The target, a polymerase beta nucleotidyltransferase domain-containing protein from Fusobacteriaceae, had this sequence: MKEIKDIILEELSEIEKEIVYIFGSYAKGEATRSSDVDIAVYSLKDYDSFDFFLKAQNISKRIKREVDLVQLKQSSTVFQKEVIENGKVIFERSAIEREKFELLVFKKYSRLNEERKKIIENYGVEL

The starting binder was a 122-residue nanobody: QVQLQESGGGLVQAGGSLRLSCAASGNISSIKAMGWYRQAPGKERELVAGIFRNGDISYADSVKGRFTISRDNAKNTVYLQMNSLKPEDTAVYYCAVYARSGGSLYYLDEYWGQGTQVTVSS

The two are predicted to dock like this:
């Protein structure tokens, strides 16, 4: 494998997926050096969490890094935005559909922030 | 590291019930997930049910609605309640634990029980 993405996609071959993102890092200044690889799968189907856990363990064994594997559809808008901004796309079924999904997430995030700003302005929230 | 003690298997007639127990001891704070697997003669070992440290639960499609996994945190024990048993459930059932040890920095180690026979007669 030239990159770990090929291993990831092999292990996820039975998952019906629209997009796969990869991200993960480990700061050198922590006395040890290792990096986690976070993998986010956008699928229109819900998959069993223990199956994803076992797939993460298999990927981890092959790439020799700690791996988390998460289902992006079920995640919060804030988390989805973080993945889109800070991750790398390693698989997409349709570039046009990915761009539509990503734009929708940014729109939802912006709307969420406007609602929070309005609440803060109206109540001066200190709770 | 982690030691597992299984109990609760045996012979039961179709439609009956059994409850399996798996008690963990040793470095139990390192446990991230526990599960039950089964292996019938001539078949591959398959996941039956799993439970994460946070309480999230998973079941194989073939046992949904009939089997219930649960955990007693005070006893560090996971249970598999098996109801409406069928002859097809006949297998050796294994408790598995996924825990972080000092051996691997990247993935969890697997610890396995010795297995307990479940036999369902018609």
């Amino acid at each position: 494998m030239k990159e770990i993405k090929d291993i990831i996609l092999e292990e996820l071959s039975e998952i019906e997926k629209e997009i796969v993102y990869i991200f993960g890092s480990y700061a050198k200044g922590e006395a040890t050096r290792s990096s986690d690889v976070d993998i986010a799968v956008y699928s229109l189907k819900d998959y069993d969490s223990f199956d994803f856990f076992l797939k993460a363990q298999n990927i981890s064994k092959r790439i020799k890094r700690e791996v988390d594997l998460v289902q992006l559809k079920q995640s919060s808008t804030v988390f989805q935005k973080e993945v889109i901004e800070n991750g790398k796309v390693i698989f997409e079924r349709s570039a046009i559909e990915r761009e539509k999904f990503e734009l929708l997430v940014f729109k939802k995030y912006s709307r969420l922030n406007e609602e929070r700003k309005k609440i803060i302005e109206n109540y001066g929230v200190e709770l | 590291q982690v030691q597992l003690q299984e109990s609760g298997g045996g012979l039961v007639q179709a439609g009956g019930s059994l409850r399996l127990s798996c008690a963990a001891s040793g470095n139990i704070s390192s446990i991230k997930a526990m599960g039950w697997y089964r292996q019938a003669p001539g078949k591959e070992r398959e996941l039956v049910a799993g439970i994460f440290r946070n309480g999230d639960i998973s079941y194989a499609d073939s046992v949904k609605g009939r089997f219930t996994i649960s955990r007693d945190n005070a006893k560090n024990t996971v249970y598999l309640q098996m109801n409406s048993l069928k002859p097809e459930d006949t297998a050796v059932y294994y408790c598995a634990v996924y825990a972080r040890s000092g051996g691997s920095l990247y993935y969890l180690d697997e610890y396995w029980g010795q297995g307990t026979q479940v036999t369902v007669s018609s």

The site combined a helical surface of the target, including F50, F53, L54 and Q57, with polar and charged residues such as D48, K61 and E66. The nanobody covered the two phenylalanines with its three binding loops (CDR1 to CDR3) and framework residue L47, while CDR3 also reached the target's K61 and K64 to E66. Numbering is sequential along each chain, rather than by an antibody scheme. All structures and outcomes here were computed, and none was measured. Each candidate carried replacements in the best nanobody so far, called the template, and was compared with it.

The first candidate was A33V/L108A/E110K. A33 in CDR1 lay against the target's F50 and F53, while in CDR3 L108 touched F53 and Q57 and E110 formed a salt bridge with K61. The candidate scored below the template and could not be placed reliably on the target. Facing one lysine with another may have caused repulsion, although the three effects could not be separated.

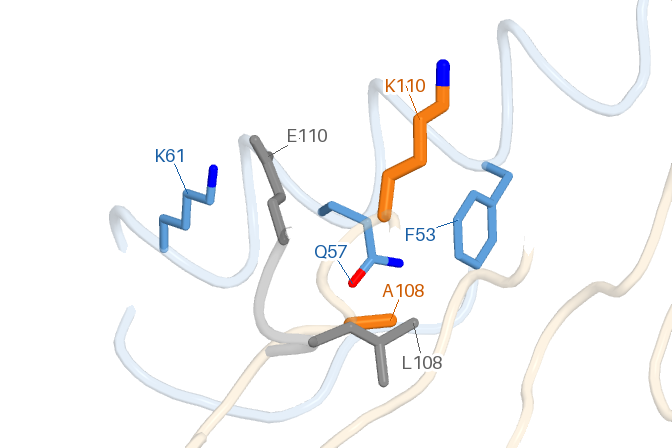
L108A and E110K near the target's F53, Q57 and K61, with old side chains in gray, new ones in orange and target residues in blue. Here and below, any dashes link polar atoms that lie close in one sampled model; the text counts only contacts that most of the models share.

G50Y/S58R/Y59D altered CDR2, where G50 grazed the target's F50, S58 touched F50 and hydrogen-bonded to D48, and Y59 brushed D48. Predicted binding was much weaker, with no dependable pose. A tyrosine may not have fitted where glycine had been, and the new aspartate may have repelled the target's D48.

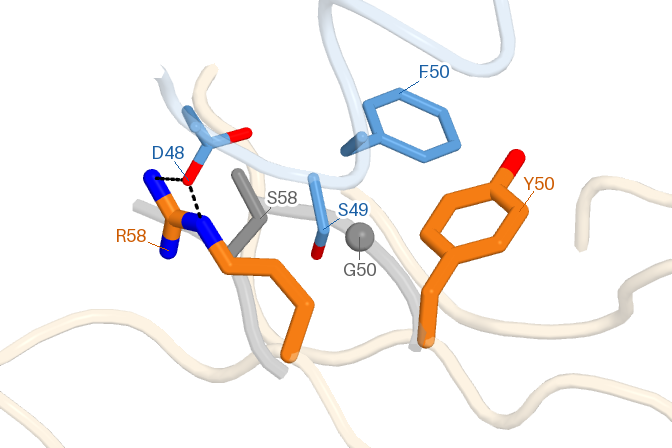
S58R and G50Y beside the target's D48, S49 and F50.

In F52L/S104G/D109E, only F52 of CDR2 had been in steady contact, resting on the target's S49, F50 and F53. This candidate scored far above the template and replaced it. L52 kept the same partners, and G104 and E109 still made no lasting contact. Elsewhere, the binder's K32 gained the target's F53 and a salt bridge to E66, and D56 hydrogen-bonded to S49, while Y98 and Y106 lost some contacts. A smaller hydrophobic residue at 52 may have let the loops settle closer, but the two CDR3 replacements could also have contributed.

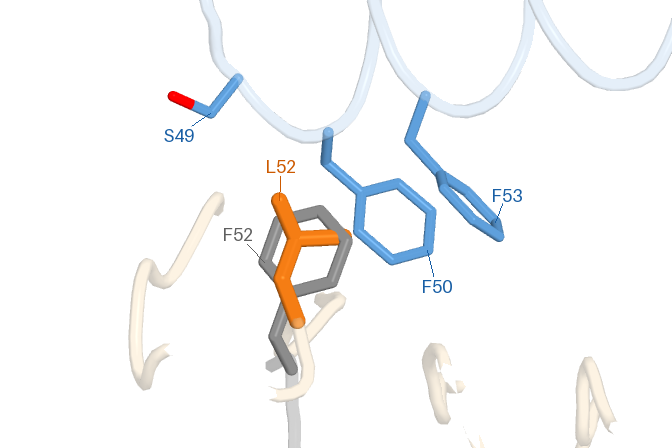
F52L against the target's S49, F50 and F53.

L108A was next made alone, shortening the side chain that lay on the target's F53 and Q57. The modelled interaction got stronger, and this became the template. A108 gave up that packing but hydrogen-bonded through its backbone to Q57 and E66, and the binder's K32 now also packed on E66. Removing bulk probably let the main chain approach these polar partners. The same replacement had been part of the first candidate, a reminder that a combined result says little about each member.

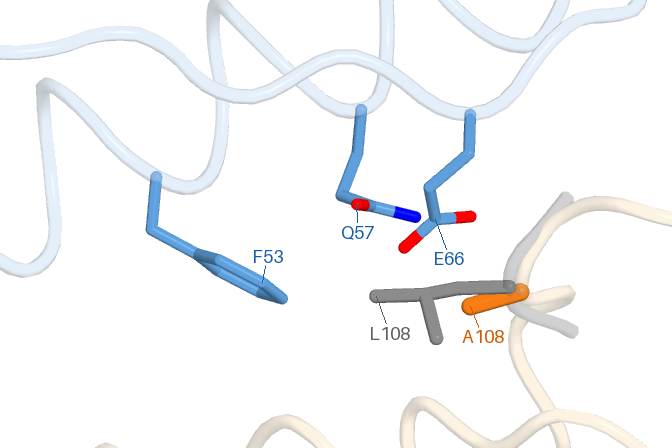
L108A near the target's F53, Q57 and E66.

A33M/L52E/Y98T changed three residues around the target's F53. A33 and L52 also touched F50, and Y98 touched L54. The combination was predicted to be very damaging, and no reliable complex emerged. Plausibly, a charge beside the aromatic rings, added bulk at 33 and the loss of the tyrosine ring together spoiled the hydrophobic fit.

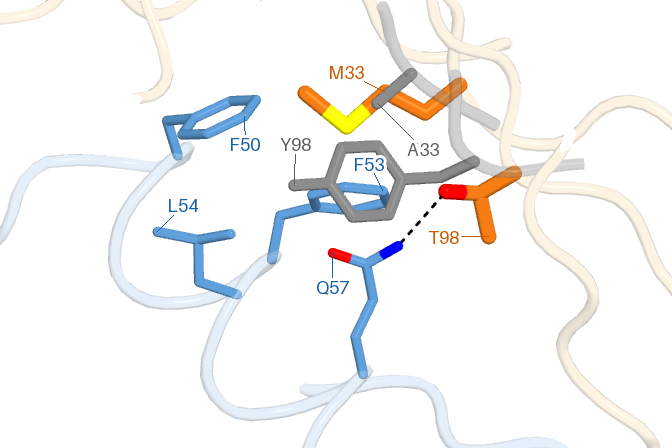
Y98T and A33M by the target's F50, F53, L54 and Q57.

K32Q/S58N/Y107H involved K32, which paired with the target's E66 and touched F53; S58, which met D48 and F50; and Y107, which by now lay along K64, R65 and E66. It was a poorer predicted binder. N58 found hydrogen bonds to the target's S49 and the backbone of F50, but Q32 kept only F53, H107 moved to K61, and the backbone of A108 let go of E66. The new bonds apparently did not repay the lost hold on E66.

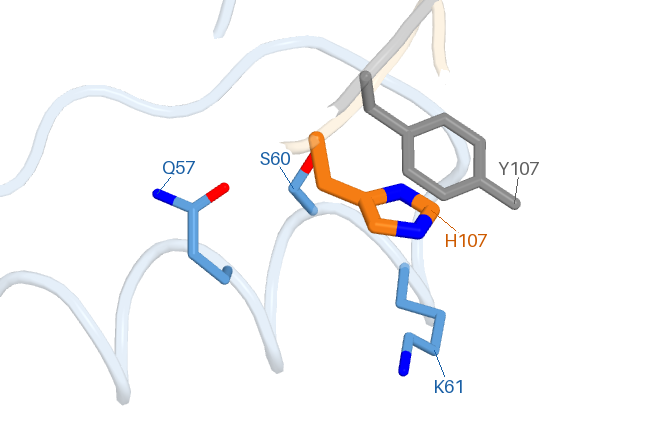
Y107H with the target's Q57, S60 and K61, the old binder laid onto the new pose.

G50D/Y98F/Y107S replaced the glycine next to the target's F50, the tyrosine on F53 and L54, and the tyrosine along K64 to E66. It scored far below the template and lacked a trustworthy pose. Burying an aspartate against a phenylalanine would be costly, as might removing the ring at 107. The milder Y98F could not be judged in this company.

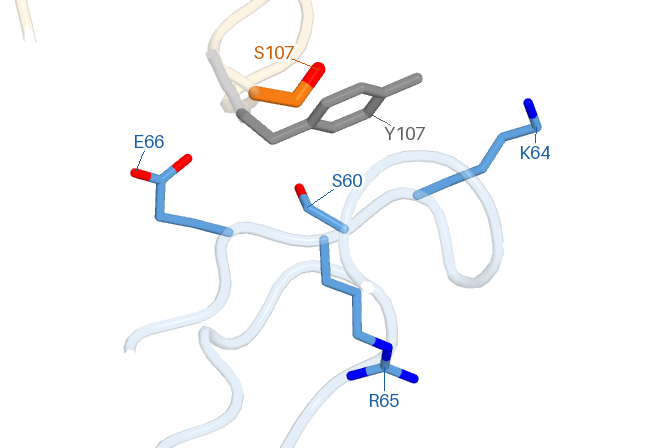
Y107S near the target's S60, K64, R65 and E66, the variant laid onto the earlier design's pose.

In S58Y/Y106K/Y107E, the outgoing serine had bonded to the target's D48, Y106 had only skimmed E66, and Y107 had covered K64 to E66. The modelled interaction got much weaker, and the binder's placement was uncertain. A glutamate might seem suited to the target's K64 and R65, but it could also repel E66 and offers less packing surface than a ring.

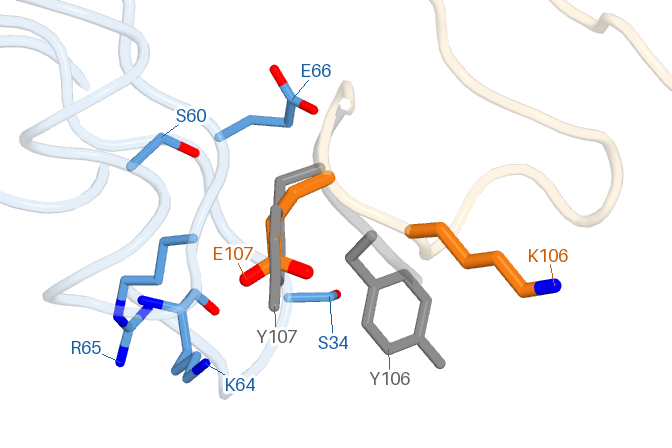
Y107E and Y106K with the target's S34, S60, K64, R65 and E66.

The single replacement L52H exchanged the leucine lying on the target's S49, F50 and F53. Predicted binding was weaker. Histidine retained only F53, suggesting that its flat, polar ring filled this space less well than a branched hydrocarbon.

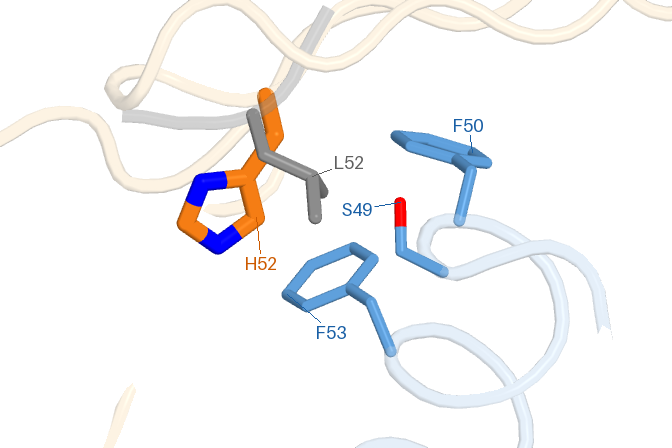
L52H against the target's S49, F50 and F53.

A33V/I51L/Y107H altered the alanine on the target's F50 and F53, an isoleucine at the fringe of F50, and the tyrosine along K64 to E66. It proved a much poorer predicted binder. V33 kept both phenylalanines and L51 had no steady partner, while H107 shifted to the target's Q57, S60 and K61. The binder's K32 lost its packing on E66, and A108 its backbone bond there. Displacement of CDR3 was one likely cost, and the larger residue at 33 may have added another.

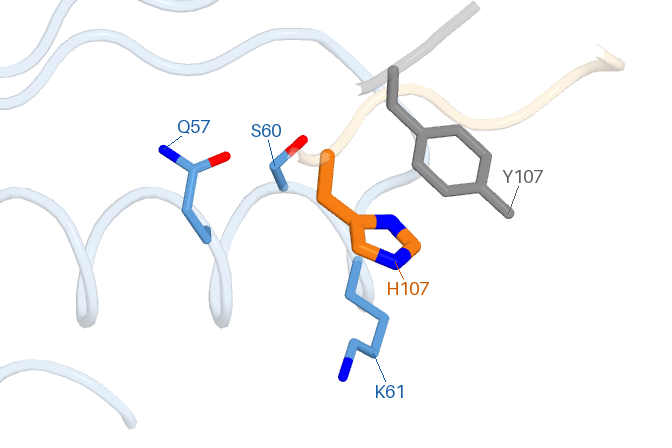
Y107H with the target's Q57, S60 and K61, the old binder laid onto the new pose.

G50Y/D56H/A108L enlarged the glycine beside the target's F50, the aspartate bonded to S49, and the alanine whose backbone held Q57 and E66. It scored far below the template, without a convincing pose. Leucine at 108 had already compared unfavorably with alanine, and crowding at 50 probably deepened the loss.

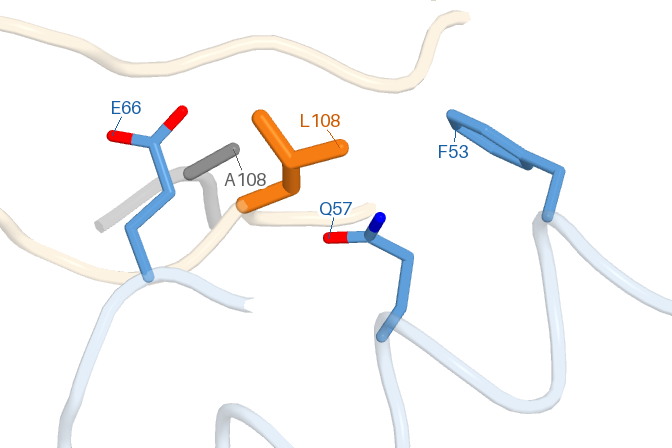
A108L near the target's F53, Q57 and E66.

G50N, on its own, added a side chain where the binder had only slight contact with the target's F50. It was predicted to be severely damaging. N50 did pack on F50, and the binder's Y98 and Y106 gained contacts, but A33 and S58 both lost F50. The glycine seemed to provide room for the target's ring, so that filling the space pushed the ring away from other partners.

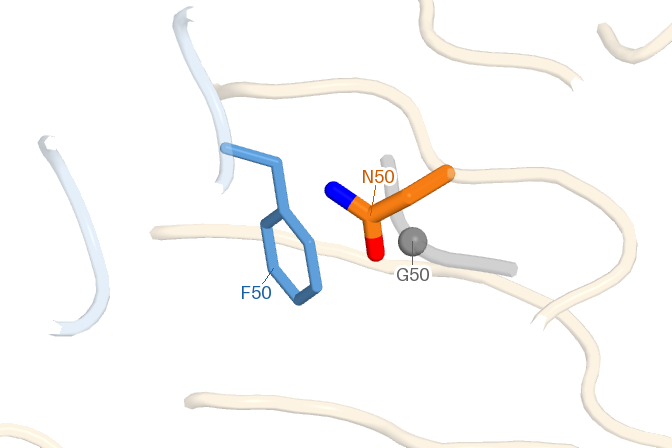
G50N beside the target's F50.

M34L/G50V/Y107D changed two residues in marginal contact with the target's F50, together with the tyrosine along K64 to E66. Predicted binding was far weaker. L34 made no steady contact, and D107 moved to the target's S60 and K61. V50 touched F50 while the binder's A33 and S58 lost it, just as with asparagine. The repetition suggested that size, more than polarity, was the difficulty at 50.

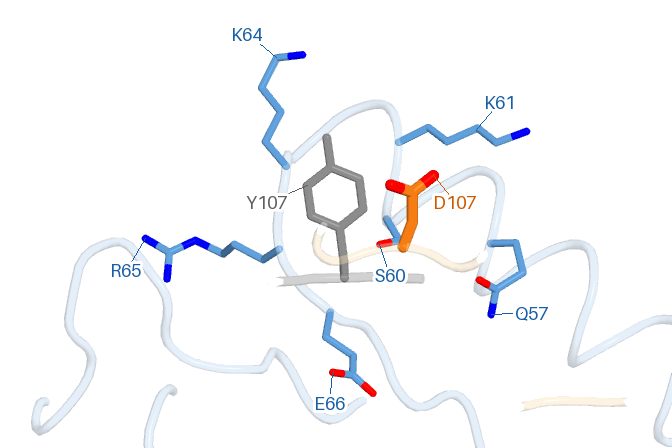
Y107D with the target's Q57, S60, K61, K64, R65 and E66.

K32I/I51L/Y107V replaced the lysine paired with the target's E66, the isoleucine near F50, and the tyrosine along K64 to E66. The modelled interaction weakened sharply. I32 kept F53 but could form no salt bridge, L51 stayed marginal, and V107 moved to the target's S60 and K61. The binder's A108 also lost its bond to E66, and S58 its packing on F50. Hydrophobicity alone evidently did not substitute for the charge at 32 and the ring at 107.

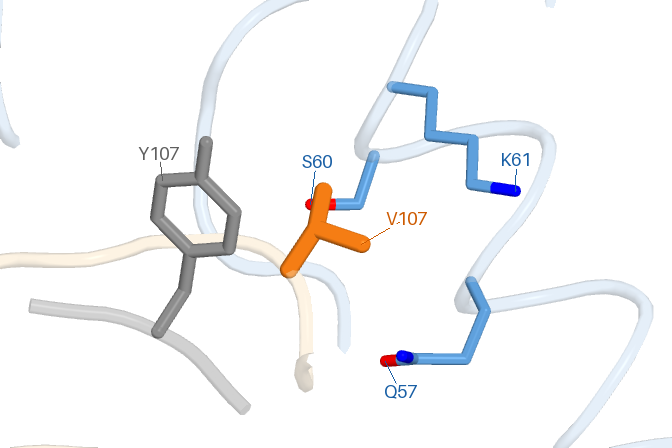
Y107V with the target's Q57, S60 and K61, the old binder laid onto the new pose.

K32R/L52R/A108L lengthened the lysine on the target's F53 and E66, the leucine on S49, F50 and F53, and the alanine bonded to Q57 and E66. This candidate scored below the template. R32 preserved the salt bridge, and R52 kept the packing while adding hydrogen bonds to the target's S49. L108 returned to F53 and Q57 without the backbone bonds. That reversal could account for the decline, so neither arginine was shown to be harmful in itself.

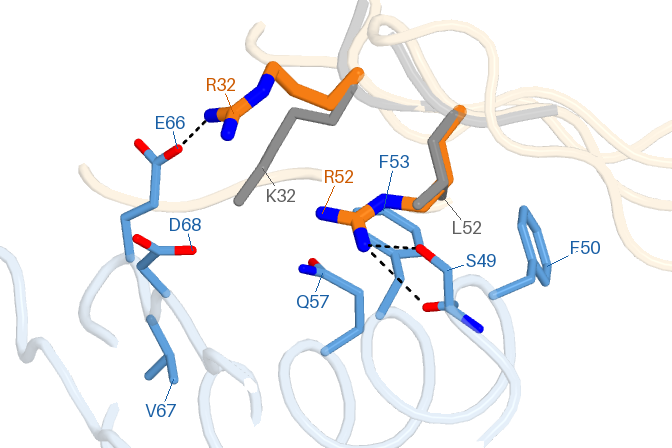
L52R and K32R with the target's S49, F50, F53, Q57, E66, V67 and D68.

Y106P/Y107F/A108T changed three consecutive CDR3 residues: Y106 at the edge of the target's E66, Y107 along K64 to E66, and A108 with its backbone bonds to Q57 and E66. The set was predicted to be advantageous and became the template. P106 remained peripheral, and F107 kept the tyrosine's partners. T108 retained both backbone bonds, packed on Q57 and added a hydrogen bond to E66. The binder's K32 lost its packing on E66 but gained a salt bridge to D68. The threonine hydroxyl may have helped, and proline may have stiffened the loop, though neither was tested alone.

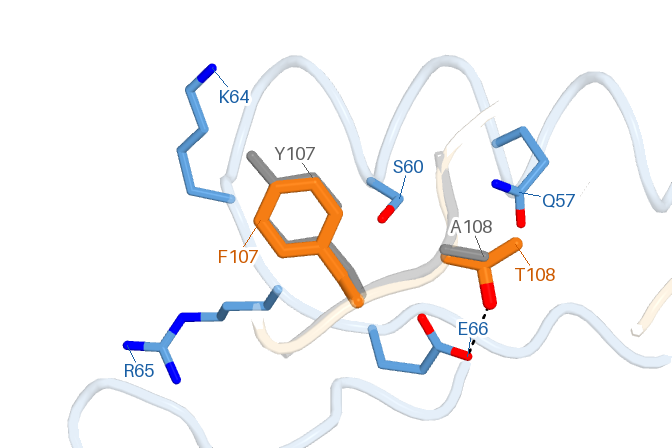
Y107F and A108T with the target's Q57, S60, K64, R65 and E66.

L52K/F107E/T108V replaced the leucine on the target's S49, F50 and F53, the ring along K64 to E66, and the threonine bonded to Q57 and E66. It was a far poorer predicted binder. K52 hydrogen-bonded to S49 and still touched both phenylalanines, but E107 kept only K64, V108 merely packed on Q57, and the binder's K32 lost the target's D68. Valine resembles threonine in shape but lacks its hydroxyl, and this, with the missing ring, probably loosened CDR3.

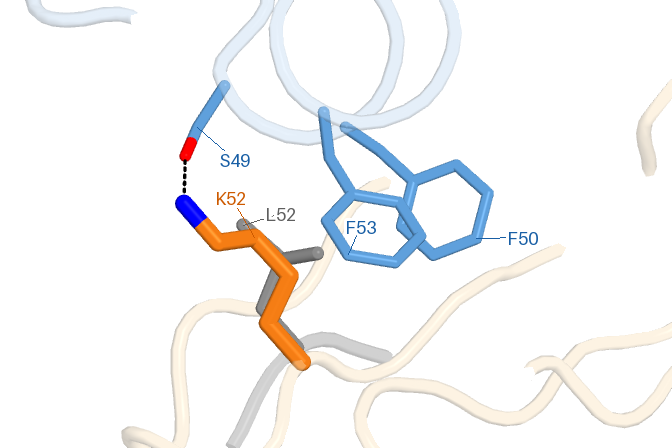
L52K against the target's S49, F50 and F53.

A33S added a hydroxyl to the alanine lying on the target's F50 and F53. Predicted binding was weaker. S33 touched both rings and the binder's Y98 gained Q57, but K32 lost its bridge to D68 and T108 lost its hold on Q57. A polar group probably suited this nonpolar spot poorly, although the contacts did not reveal why the more distant bonds broke.

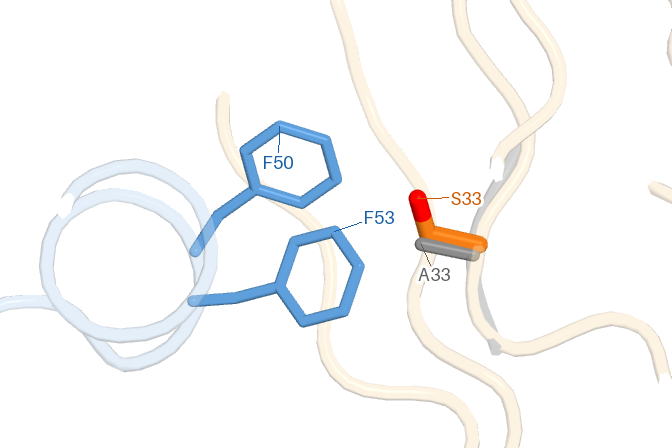
A33S against the target's F50 and F53.

The best design overall therefore carried F52L/S104G/Y106P/Y107F/L108T/D109E. It scored far above the starting nanobody, and its interface was predicted with confidence. Its sequence was: QVQLQESGGGLVQAGGSLRLSCAASGNISSIKAMGWYRQAPGKERELVAGILRNGDISYADSVKGRFTISRDNAKNTVYLQMNSLKPEDTAVYYCAVYARSGGGLPFTEEYWGQGTQVTVSS

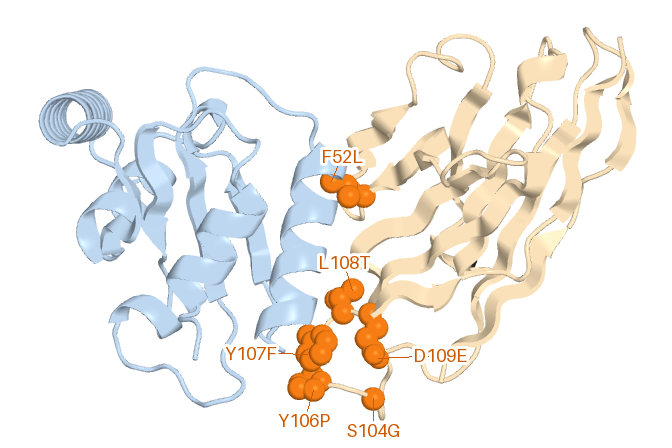
The final complex, with the target in pale blue, the binder in pale orange and side chains that differ from the start as orange spheres.

The predictions favored a close, mostly nonpolar fit around the target's F50 and F53. On the binder, this meant alanine at 33, leucine at 52, the retained L47 and Y98, and above all glycine at 50, where every candidate with a side chain scored far below its template. At the rim, the favored design placed a positive residue at 32 for the target's E66 and D68, hydrogen-bonding residues at 56 and 58 for S49 and D48, and glutamate at 110 for K61, although these positions were never varied singly.

In CDR3, the predictions preferred phenylalanine or tyrosine at 107 to lie along the target's K64 to E66, and alanine or threonine at 108, with a backbone able to reach Q57 and E66. They argued against bulk at 50, larger or polar residues at 33, histidine at 52, small or acidic residues at 107, and leucine at 108. A new contact was of little predicted value when it displaced those already in place.